A tryptophan sits in a loop at one side of the binding site on this target, a DUF3891 family protein from Saccharibacillus, offering both a broad ring and a backbone open to hydrogen bonding. A 72-residue minibinder was modified against this site in successive rounds, each built on the best design so far, the current lead. Every structure and every effect on binding described here was predicted by computer, not measured.

Target sequence: MGDLPMIIRETEKAFVLVQQHDHARFSGEAAAKFRDEWFKMDKVEESPNMPAVTKEAIVLGVTEHDRGWIRPDDTPVWDDHLHAPYSFNEYPLLPKITFYRMGVDELEEKHPYSALLSSMYYSVFEDLQKSEREEVLEFVHHEEQRQQRLAILYSGVEQETLLLHRQILQTCDGISLYVCLNASGIGKEDEHPWFKDGVPGSEPFGGGGLLQLNWIDDRTVKADPSPFAGEFVGTLREKAVPKDRIREVGIAQAYEETEWAEREIRFV

Starting binder sequence: MSELEEDVRDAVELLREYFENADDDDDDDDFDEELFKELYDFFKKELASGNIDEDDDDIVVLLQLFEALLRR

This is the structural model for those sequences.
């Protein structure tokens, strides 16, 4: 579940909110630090209409996969049923798929291969693939057509290689979500249940299973096995929006007036 | 397919057009405040009349987004 609305962690007194694009940038930082072996591929001819497949293009796809949320995430929205901001599980599908499509359209203008990876990642989302809503069916079909068109453009890239690059995106998305959804230093028993068995979709990087993550102190996550070329240190910004303030002035104003805080996370 | 469903699609498309190209510095010349207000007022009226399910998450989210944009 990579391309979701604002990422939320609830504490006793606050909702800790991470914007999708900030999370995606952290994902891109992680991808940039993967060992070079994960980016190796046979040479593919370049042309003016087919920008080169490079590590930079793959990292761009990871970094920008949630770019459609850059402006919408400045305005968190409130769910009166849950008494919380709308999270990735709760955000309604119609605006959600609209922002996804907008983001992929913009990414394709920057680099078609990056957009191919992002679009392929949506095919992993079961809620989109199983929806019977007409608007969602249209979105899925539109993205399938994009994928077919871009796969033809990049037909020189072997399918196993293309799938591996998409799995870099999915894995780095999960690495970032792990940091976003868990308080620093949290015990493994208390982690968000998504990561109980490891990072979803990380089989190529997990050494015979899924990549395993756990906090070993307030600033450090152990990756077992590590996909990184040495140490990776990333920075994530967030807003801890006080629940009392939301009750006084509403989510939009409470979010706007809350100061940004940063966390630095080291992966070993 | 009702007029309401068409208006929801129009509202979503209007948001997409406004948010499109986040890399551009602000070009608020393209922000159609009158159209945003017209759709916002329409949905508020339909909610008040009971013509829209107040638990319709698409509408709830659209209204909050429109309200925030109109405040700016």
């Amino acid at each position: 579940m990579g391309d979701l609305p604002m990422i939320i962690r609830e504490t006793e007194k606050a909702f800790v909110l991470v914007q999708q694009h900030d999370h995606a940038r952290f994902s891109g930082e992680a991808a940039a630090k993967f060992r070079d072996e994960w980016f190796k591929m046979d040479k593919v001819e370049e042309s003016p209409n087919m920008p080169a497949v490079t590590k930079e293009a793959i990292v761009l796809g990871v970094t920008e996969h949630d770019r459609g949320w850059i402006r919408p995430d400045d305005t968190p929205v409130w769910d009166d049923h849950l008494h919380a901001p709308y999270s990735f599980n709760e955000y309604p599908l119609l605006p959600k798929i609209t922002f996804y499509r907008m983001g992929v359209d913009e990414l394709e203008e920057k680099h078609p291969y990056s957009a191919l990876l992002s679009s392929m990642y949506y095919s992993v989302f079961e809620d989109l693939q199983k929806s019977e809503r007409e608007e969602v069916l249209e979105f899925v079909h539109h993205e399938e057509q994009r994928q077919q068109r871009l796969a033809i453009l990049y037909s020189g890239v072997e399918q196993e290689t293309l799938l591996l690059h998409r799995q870099i995106l999915q894995t780095c998305d999960g690495i970032s979500l792990y940091v976003c959804l868990n308080a620093s230093g949290i015990g493994k028993e208390d982690e968000h249940p998504w990561f109980k068995d490891g990072v979803p979709g990380s089989e190529p990087f997990g050494g015979g299973g899924l990549l395993q993550l756990n906090w070993i102190d307030d600033r450090t996550v152990k990756a077992d096995p590590s996909p990184f070329a040495g140490e990776f240190v990333g920075t994530l910004r967030e807003k801890a929006v006080p629940k009392d303030r939301i009750r006084e002035v509403g989510i939009a104003q409470a979010y706007e007036e809350t100061e940004w805080a940063e966390r630095e996370i080291r992966f070993v | 397919m009702s007029e309401l469903e068409e208006d929801v699609r129009d509202a979503v498309e209007l948001l997409r057009e406004y948010f499109e190209n986040a890399d551009d510095d602000d070009d608020d010349d393209d922000f159609d405040e009158e159209l945003f207000k017209e759709l916002y007022d329409f949905f508020k009226k339909e909610l008040a009349s009971g013509n829209i399910d107040e638990d319709d998450d698409d509408i709830v989210v659209l209204l909050q987004l429109f309200e925030a944009l109109l405040r700016r």

In the starting model, the binder's first helix laid Val12, Arg16 and Phe19 along a largely nonpolar surface that included target Leu94, Thr98, Phe99 and Met102. In the following loop, binder Asp23 paired with target Arg67 and Lys110. The binder's third helix covered the target loops bearing Val77, Trp78, Tyr86 and Pro92.

In round 1, the R16W/D57E variant's predicted grip on the target was looser than before. Binder Arg16 had rested against target Thr98 and Met102. The tryptophan left Thr98, spread over Gly68, Arg71, Phe99 and Met102, and hydrogen-bonded to Glu106, while binder Phe19 lost Phe99 and Met102. In the third helix, Glu57 gave up the aspartate's hydrogen bond to target Tyr86 and approached the like-charged Asp79. Either competition with Phe19 or charge repulsion could have been responsible.

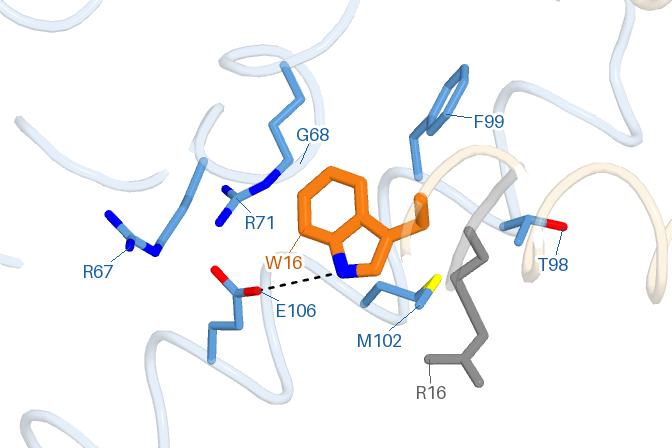
R16W is shown with target Arg71, Thr98, Phe99, Met102 and Glu106, with the old side chain in gray, the new one in orange and target residues in blue. Only one of the repeated predictions is pictured each time, with dashes for its possible hydrogen bonds; a bond that most other predictions lack is treated as absent in the text.

Round 2 tried E20D, which was classed as lowering predicted affinity. Glu20, in the binder loop, had only grazed target Met102 and Glu106, and the variant could not be placed reliably on the target. Such faint contacts did not explain why a shorter acid mattered.

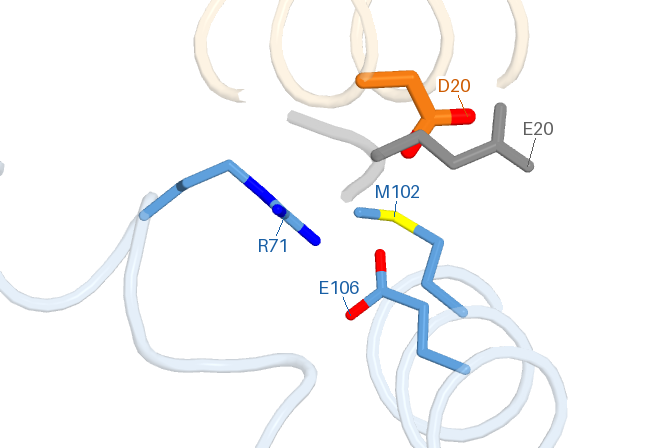
E20D is shown with target Arg71, Met102 and Glu106.

Against the target, the R16L form of round 3 was predicted to perform worse than the current lead. Leucine might seem suited to target Thr98 and Met102, but no dependable binding geometry emerged. Arginine's long, flexible stem may have fitted that surface better while keeping its charged tip in water.

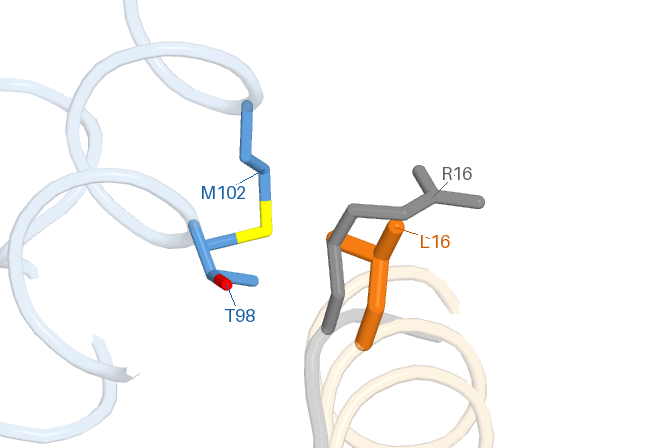
R16L is shown with target Thr98 and Met102.

The computed consequence of R9Q/D55G in round 4 was weakened binding. Arg9, in the binder's first helix, had formed salt bridges with target Glu134 and Glu135, whereas glutamine only brushed Glu135. Glycine at binder loop position 55 lost the hydrogen bond and packing with target His81. Binder Asn21 and Ala22 also lost contacts, and the cost could not be assigned to either substitution alone.

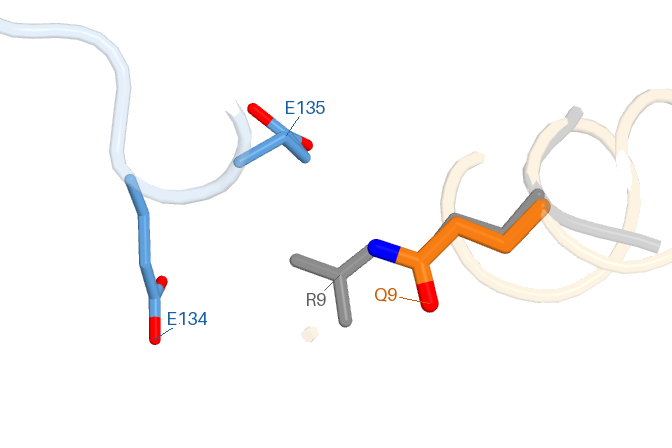
R9Q is shown with target Glu134 and Glu135.

With Q64V in round 5, the modelled grip was far looser than before. Gln64, in the binder's third helix, had lain against target Val77 and Trp78 and hydrogen-bonded to the Trp78 backbone. Valine is shorter, less favorable in a helix and unable to make that side-chain bond, which may be why the variant found no settled position.

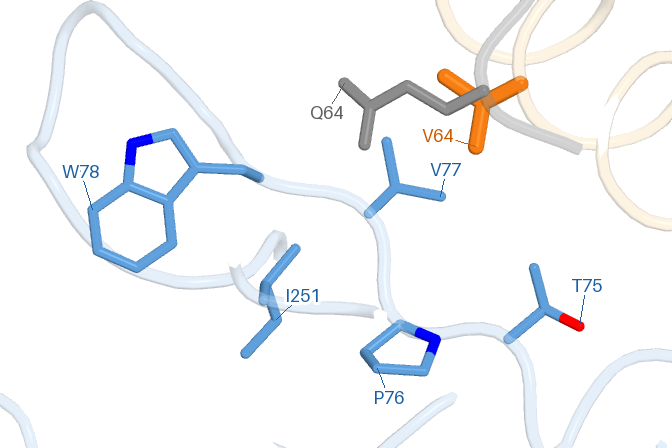
Q64V is shown with target Thr75, Pro76, Val77 and Trp78.

Variant R16S/A68L, in round 6, was rated as sharply lowering predicted affinity. Serine removed most of the side chain that had covered target Thr98 and Met102, while leucine added bulk where the binder's third helix met target Thr75. Lost packing and crowding were both plausible, but the modelled complex was too uncertain to distinguish them. The starting design remained the current lead.

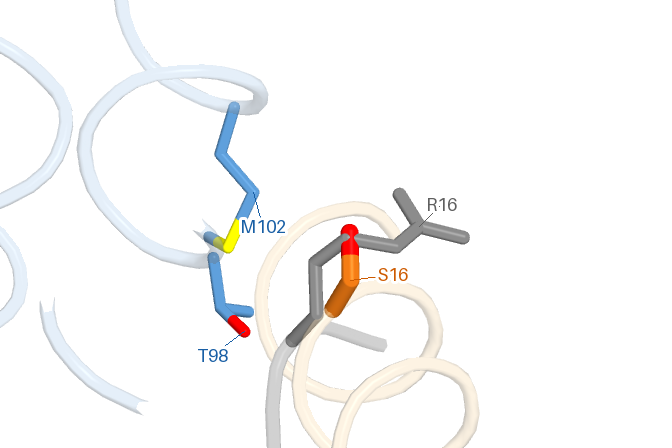
R16S is shown with target Thr98 and Met102.

In round 7, the R9N/V61F form was predicted to perform better than the current lead, and it was carried forward. Binder Val61 had occupied a patch formed by target Val77, Tyr86, Tyr91 and Pro92, and phenylalanine kept these neighbors while also reaching Pro95. Binder Asn9 had no stable partner in place of the salt bridges, binder Arg16 left target Thr98, and binder Asp57 left target Tyr86. An aromatic ring is a reasonable match for tyrosines and prolines, but its contribution was not isolated.

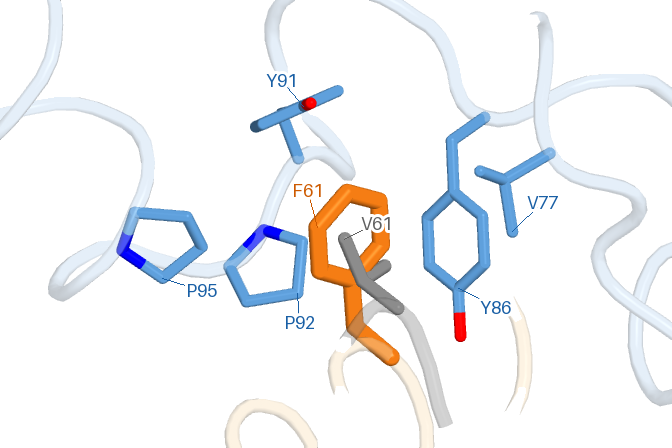
V61F is shown with target Val77, Tyr86, Tyr91, Pro92 and Pro95.

The expected consequence of V8E/E20R in round 8 was greatly weakened binding. Val8, in the binder's first helix, had just reached target Leu94, and glutamate there put a negative charge near target Glu135. Binder Arg20 traded Met102 packing and an unfavorable approach to Glu106 for a backbone hydrogen bond to target Arg71. The loop's contacts shifted, with binder Asn21 gaining partners while Ala22 lost its packing and Asp23 its bridge to target Arg67. Repulsion, the loop shift or both may have done the damage.

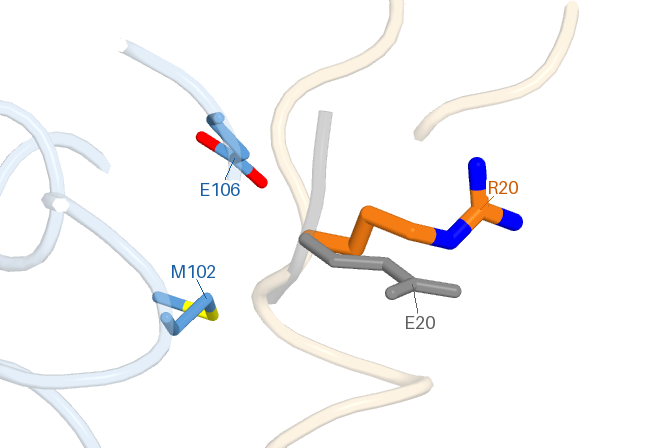
E20R is shown with target Met102 and Glu106.

Round 9 introduced D27N/D58Y, whose predicted hold on the target was much looser. Binder Asp27, in the loop, had no lasting contact. Asp58, in the third helix, had touched target Leu94, hydrogen-bonded to its backbone and paired with Arg133. A bulky, neutral tyrosine could not keep that salt bridge, making it the likelier cause, though the pair was not separated and gave no trustworthy structure.

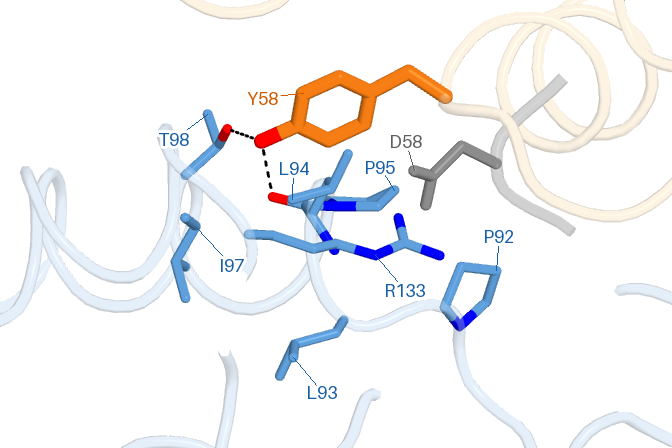
D58Y is shown with target Pro92, Leu94, Pro95 and Arg133.

A22R, in round 10, was classed as strongly lowering predicted affinity. The small alanine in the binder loop had nestled against target Ile70 and Arg71. The variant's placement was uncertain, but arginine would probably have crowded that spot and brought two positive charges together.

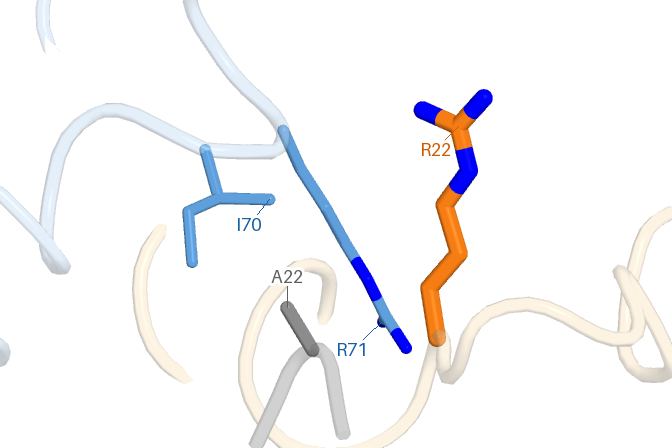
A22R is shown laid onto the earlier design's pose, with target Ile70 and Arg71.

The Y18F/N21S form of round 11 performed far worse than the current lead in the prediction. At position 18 of the binder's first helix, the backbone hydrogen bond to target Arg71 survived removal of the hydroxyl. Binder Ser21, however, lost the backbone hydrogen bond to target Glu106, and neighboring Ala22 came away from Ile70 and Arg71. Asparagine may have supported the loop's shape, although a role for the tyrosine hydroxyl was not excluded.

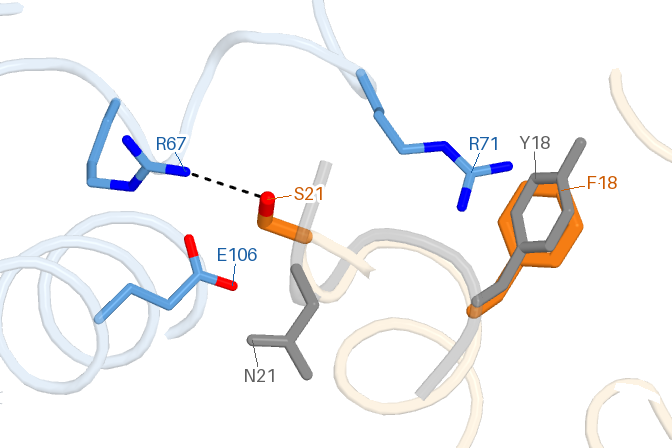
Y18F/N21S is shown with target Arg67, Arg71 and Glu106.

In round 12, E20D/L65M resulted in much weaker computed binding. Binder Asp20 stayed near the like-charged target Glu106 but no longer touched Met102. In the third helix, methionine kept the leucine's contact with target Thr75 and lost Val77. Binder Asp23 also lost its bridge to target Lys110, and gains elsewhere evidently did not compensate. E20D had been unfavorable alone, so the methionine could not be given all the blame.

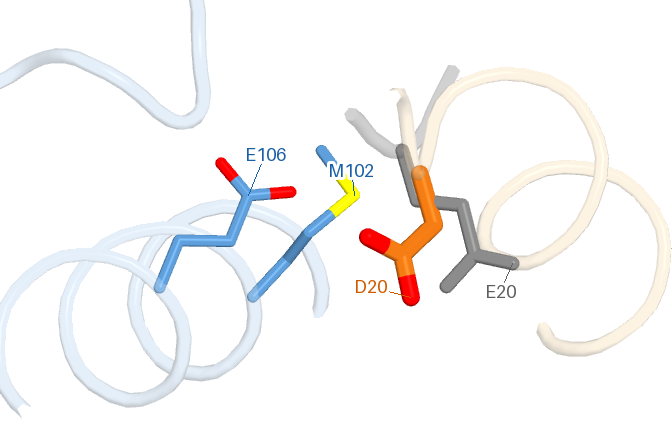
E20D is shown with target Met102 and Glu106.

The F19E variant of round 13 had a far looser predicted grip. Binder Phe19 had sat among target Arg71, Pro72, Phe99 and Met102, and with glutamate no convincing complex formed. Placing a charge against this mostly nonpolar patch was probably costly, even with an arginine nearby.

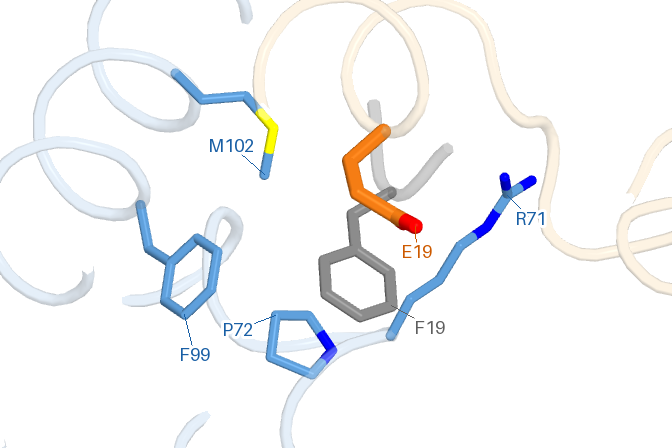
F19E is shown laid onto the earlier design's pose, with target Arg71, Pro72, Phe99 and Met102.

Round 14 brought E20R/F61V, which was rated as enhancing predicted affinity and became the current lead. Binder Arg20 kept the contact with target Met102 while removing the repulsion with Glu106. Restoring Val61 gave up target Pro95, but binder Asp57 recovered its hydrogen bond and packing with Tyr86, and binder Gln64 gained its bond to the Trp78 backbone. Charge relief and a better-seated third helix could each have helped. In hindsight, phenylalanine at 61 was dispensable, and suspicion for round 8 shifted toward V8E.

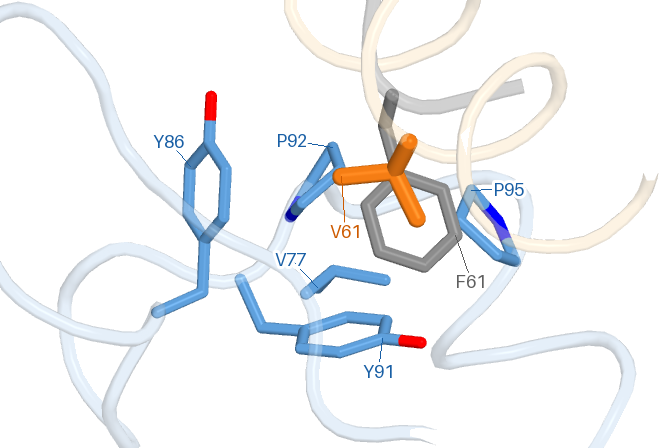
F61V is shown with target Val77, Tyr86, Tyr91, Pro92 and Pro95.

Against the target, the V8K form of round 15 was predicted to outperform the current lead, and it too was kept. Lysine lay against target Leu94, which valine had scarcely reached, and binder Leu15 gained contact with target Phe99, although binder Asp58 now sat near the like-charged Glu135. Lysine's long stem probably supplied reach, and its positive charge may have suited a neighborhood where glutamate had met target Glu135.

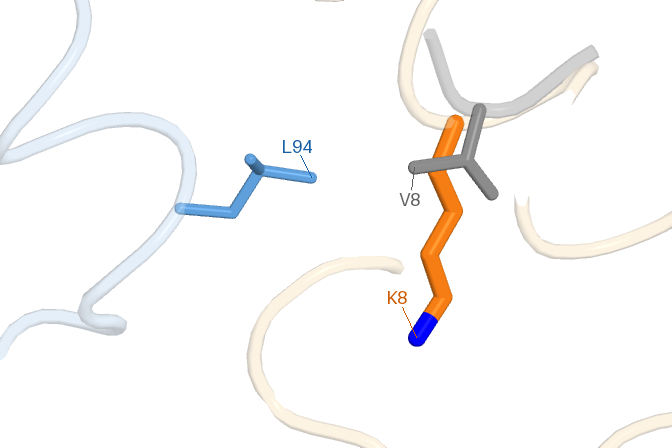
V8K is shown with target Leu94.

The modelled consequence of V12A/D58E in round 16 was greatly weakened binding. In the binder's first helix, alanine retained target Leu94 and Thr98 but lost Pro95. Binder Glu58 preserved the aspartate's bonds to target Leu94 and Arg133 and added Pro92. Binder Lys8, Asn21 and Ala22 all lost contacts, suggesting a less well-seated helix and loop despite a new bridge from binder Glu5 to target Arg133.

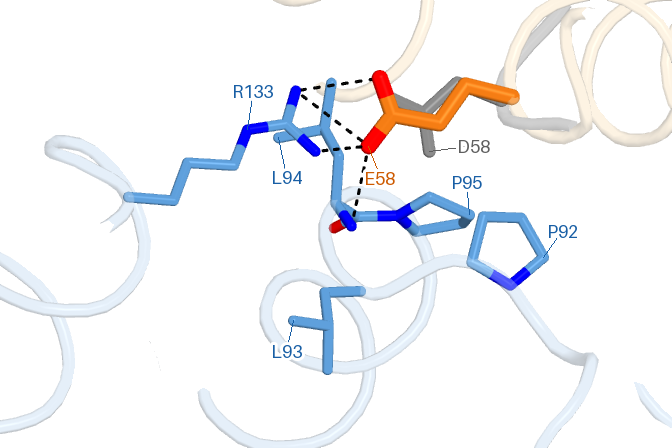
D58E is shown with target Pro92, Leu94, Pro95 and Arg133.

Round 17 tested D58E alone, and its predicted grip was looser than that of the current lead. The glutamate again kept the local bonds, and it avoided target Glu135, so its own contacts did not explain the decline. Farther away, binder Arg20 lost target Met102 and binder Ala22 lost target Arg71, perhaps because the longer acid nudged the whole binder. The larger drop in round 16 implied that V12A had carried a cost of its own.

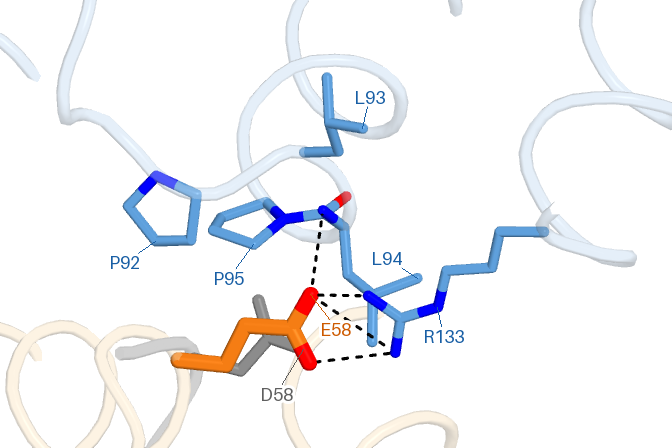
D58E is shown with target Pro92, Leu93, Leu94, Pro95 and Arg133.

Variant F19L, in round 18, was classed as sharply lowering predicted affinity. Leucine still touched target Arg71, Phe99 and Met102 and made a backbone hydrogen bond to Arg71, but it missed Pro72. Binder Tyr18 and Asn21 lost their backbone hydrogen bonds, and Arg20 left target Met102. Hydrophobicity alone seemed insufficient, and the ring's size and flat shape may have positioned the adjoining loop.

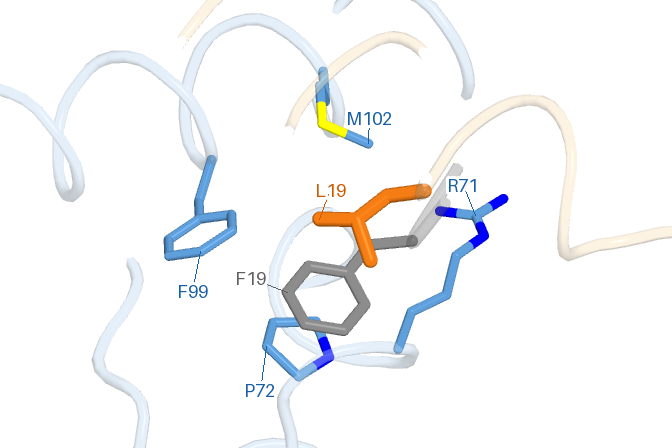
F19L is shown with target Arg71, Pro72, Phe99 and Met102.

The best design overall was the one from round 15, carrying V8K/R9N/E20R, with position 61 back at valine. It was predicted to bind far better than the starting design, and its interface was modelled with confidence.

Final binder sequence: MSELEEDKNDAVELLREYFRNADDDDDDDDFDEELFKELYDFFKKELASGNIDEDDDDIVVLLQLFEALLRR

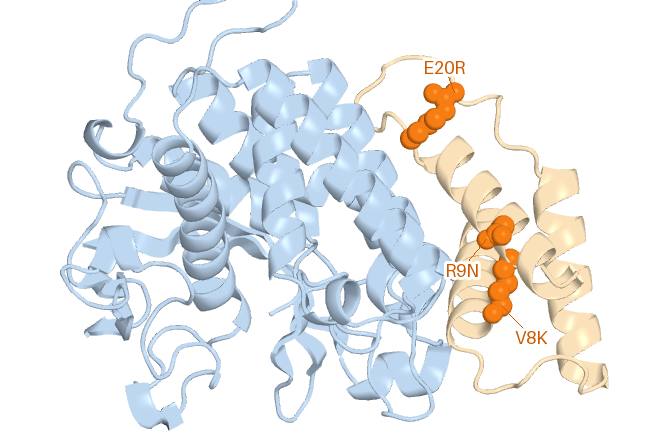
The whole final complex is shown with the target in pale blue, the binder in pale orange and the V8K/R9N/E20R side chains as orange spheres.

Taken together, the predictions favored a first helix with phenylalanine at 19 against target Pro72, Phe99 and Met102, valine at 12 over Leu94 and Pro95, and arginine at 16 beside Met102. Long, positive side chains were preferred at binder positions 8 and 20, near target Glu135 and Glu106, though only the benefit of Lys8 was isolated. The salt bridges of binder Arg9 were not required. The binder loop fared best with Asn21, a small Ala22 against target Ile70 and Arg71, and an acidic Asp23 facing target Arg67 and Lys110.

On the binder's third helix, the predictions favored aspartate at 58 for target Arg133 and the Leu94 backbone, and glutamine at 64 for the Trp78 backbone. Nonpolar residues at 61 and 65 covered target Val77, with either valine or phenylalanine accommodated at 61. They argued against a charge or a smaller aliphatic residue at binder position 19, arginine at 22, leucine at 16, valine at 64 and a longer side chain at 58, and more tentatively against acids at 8 and 20.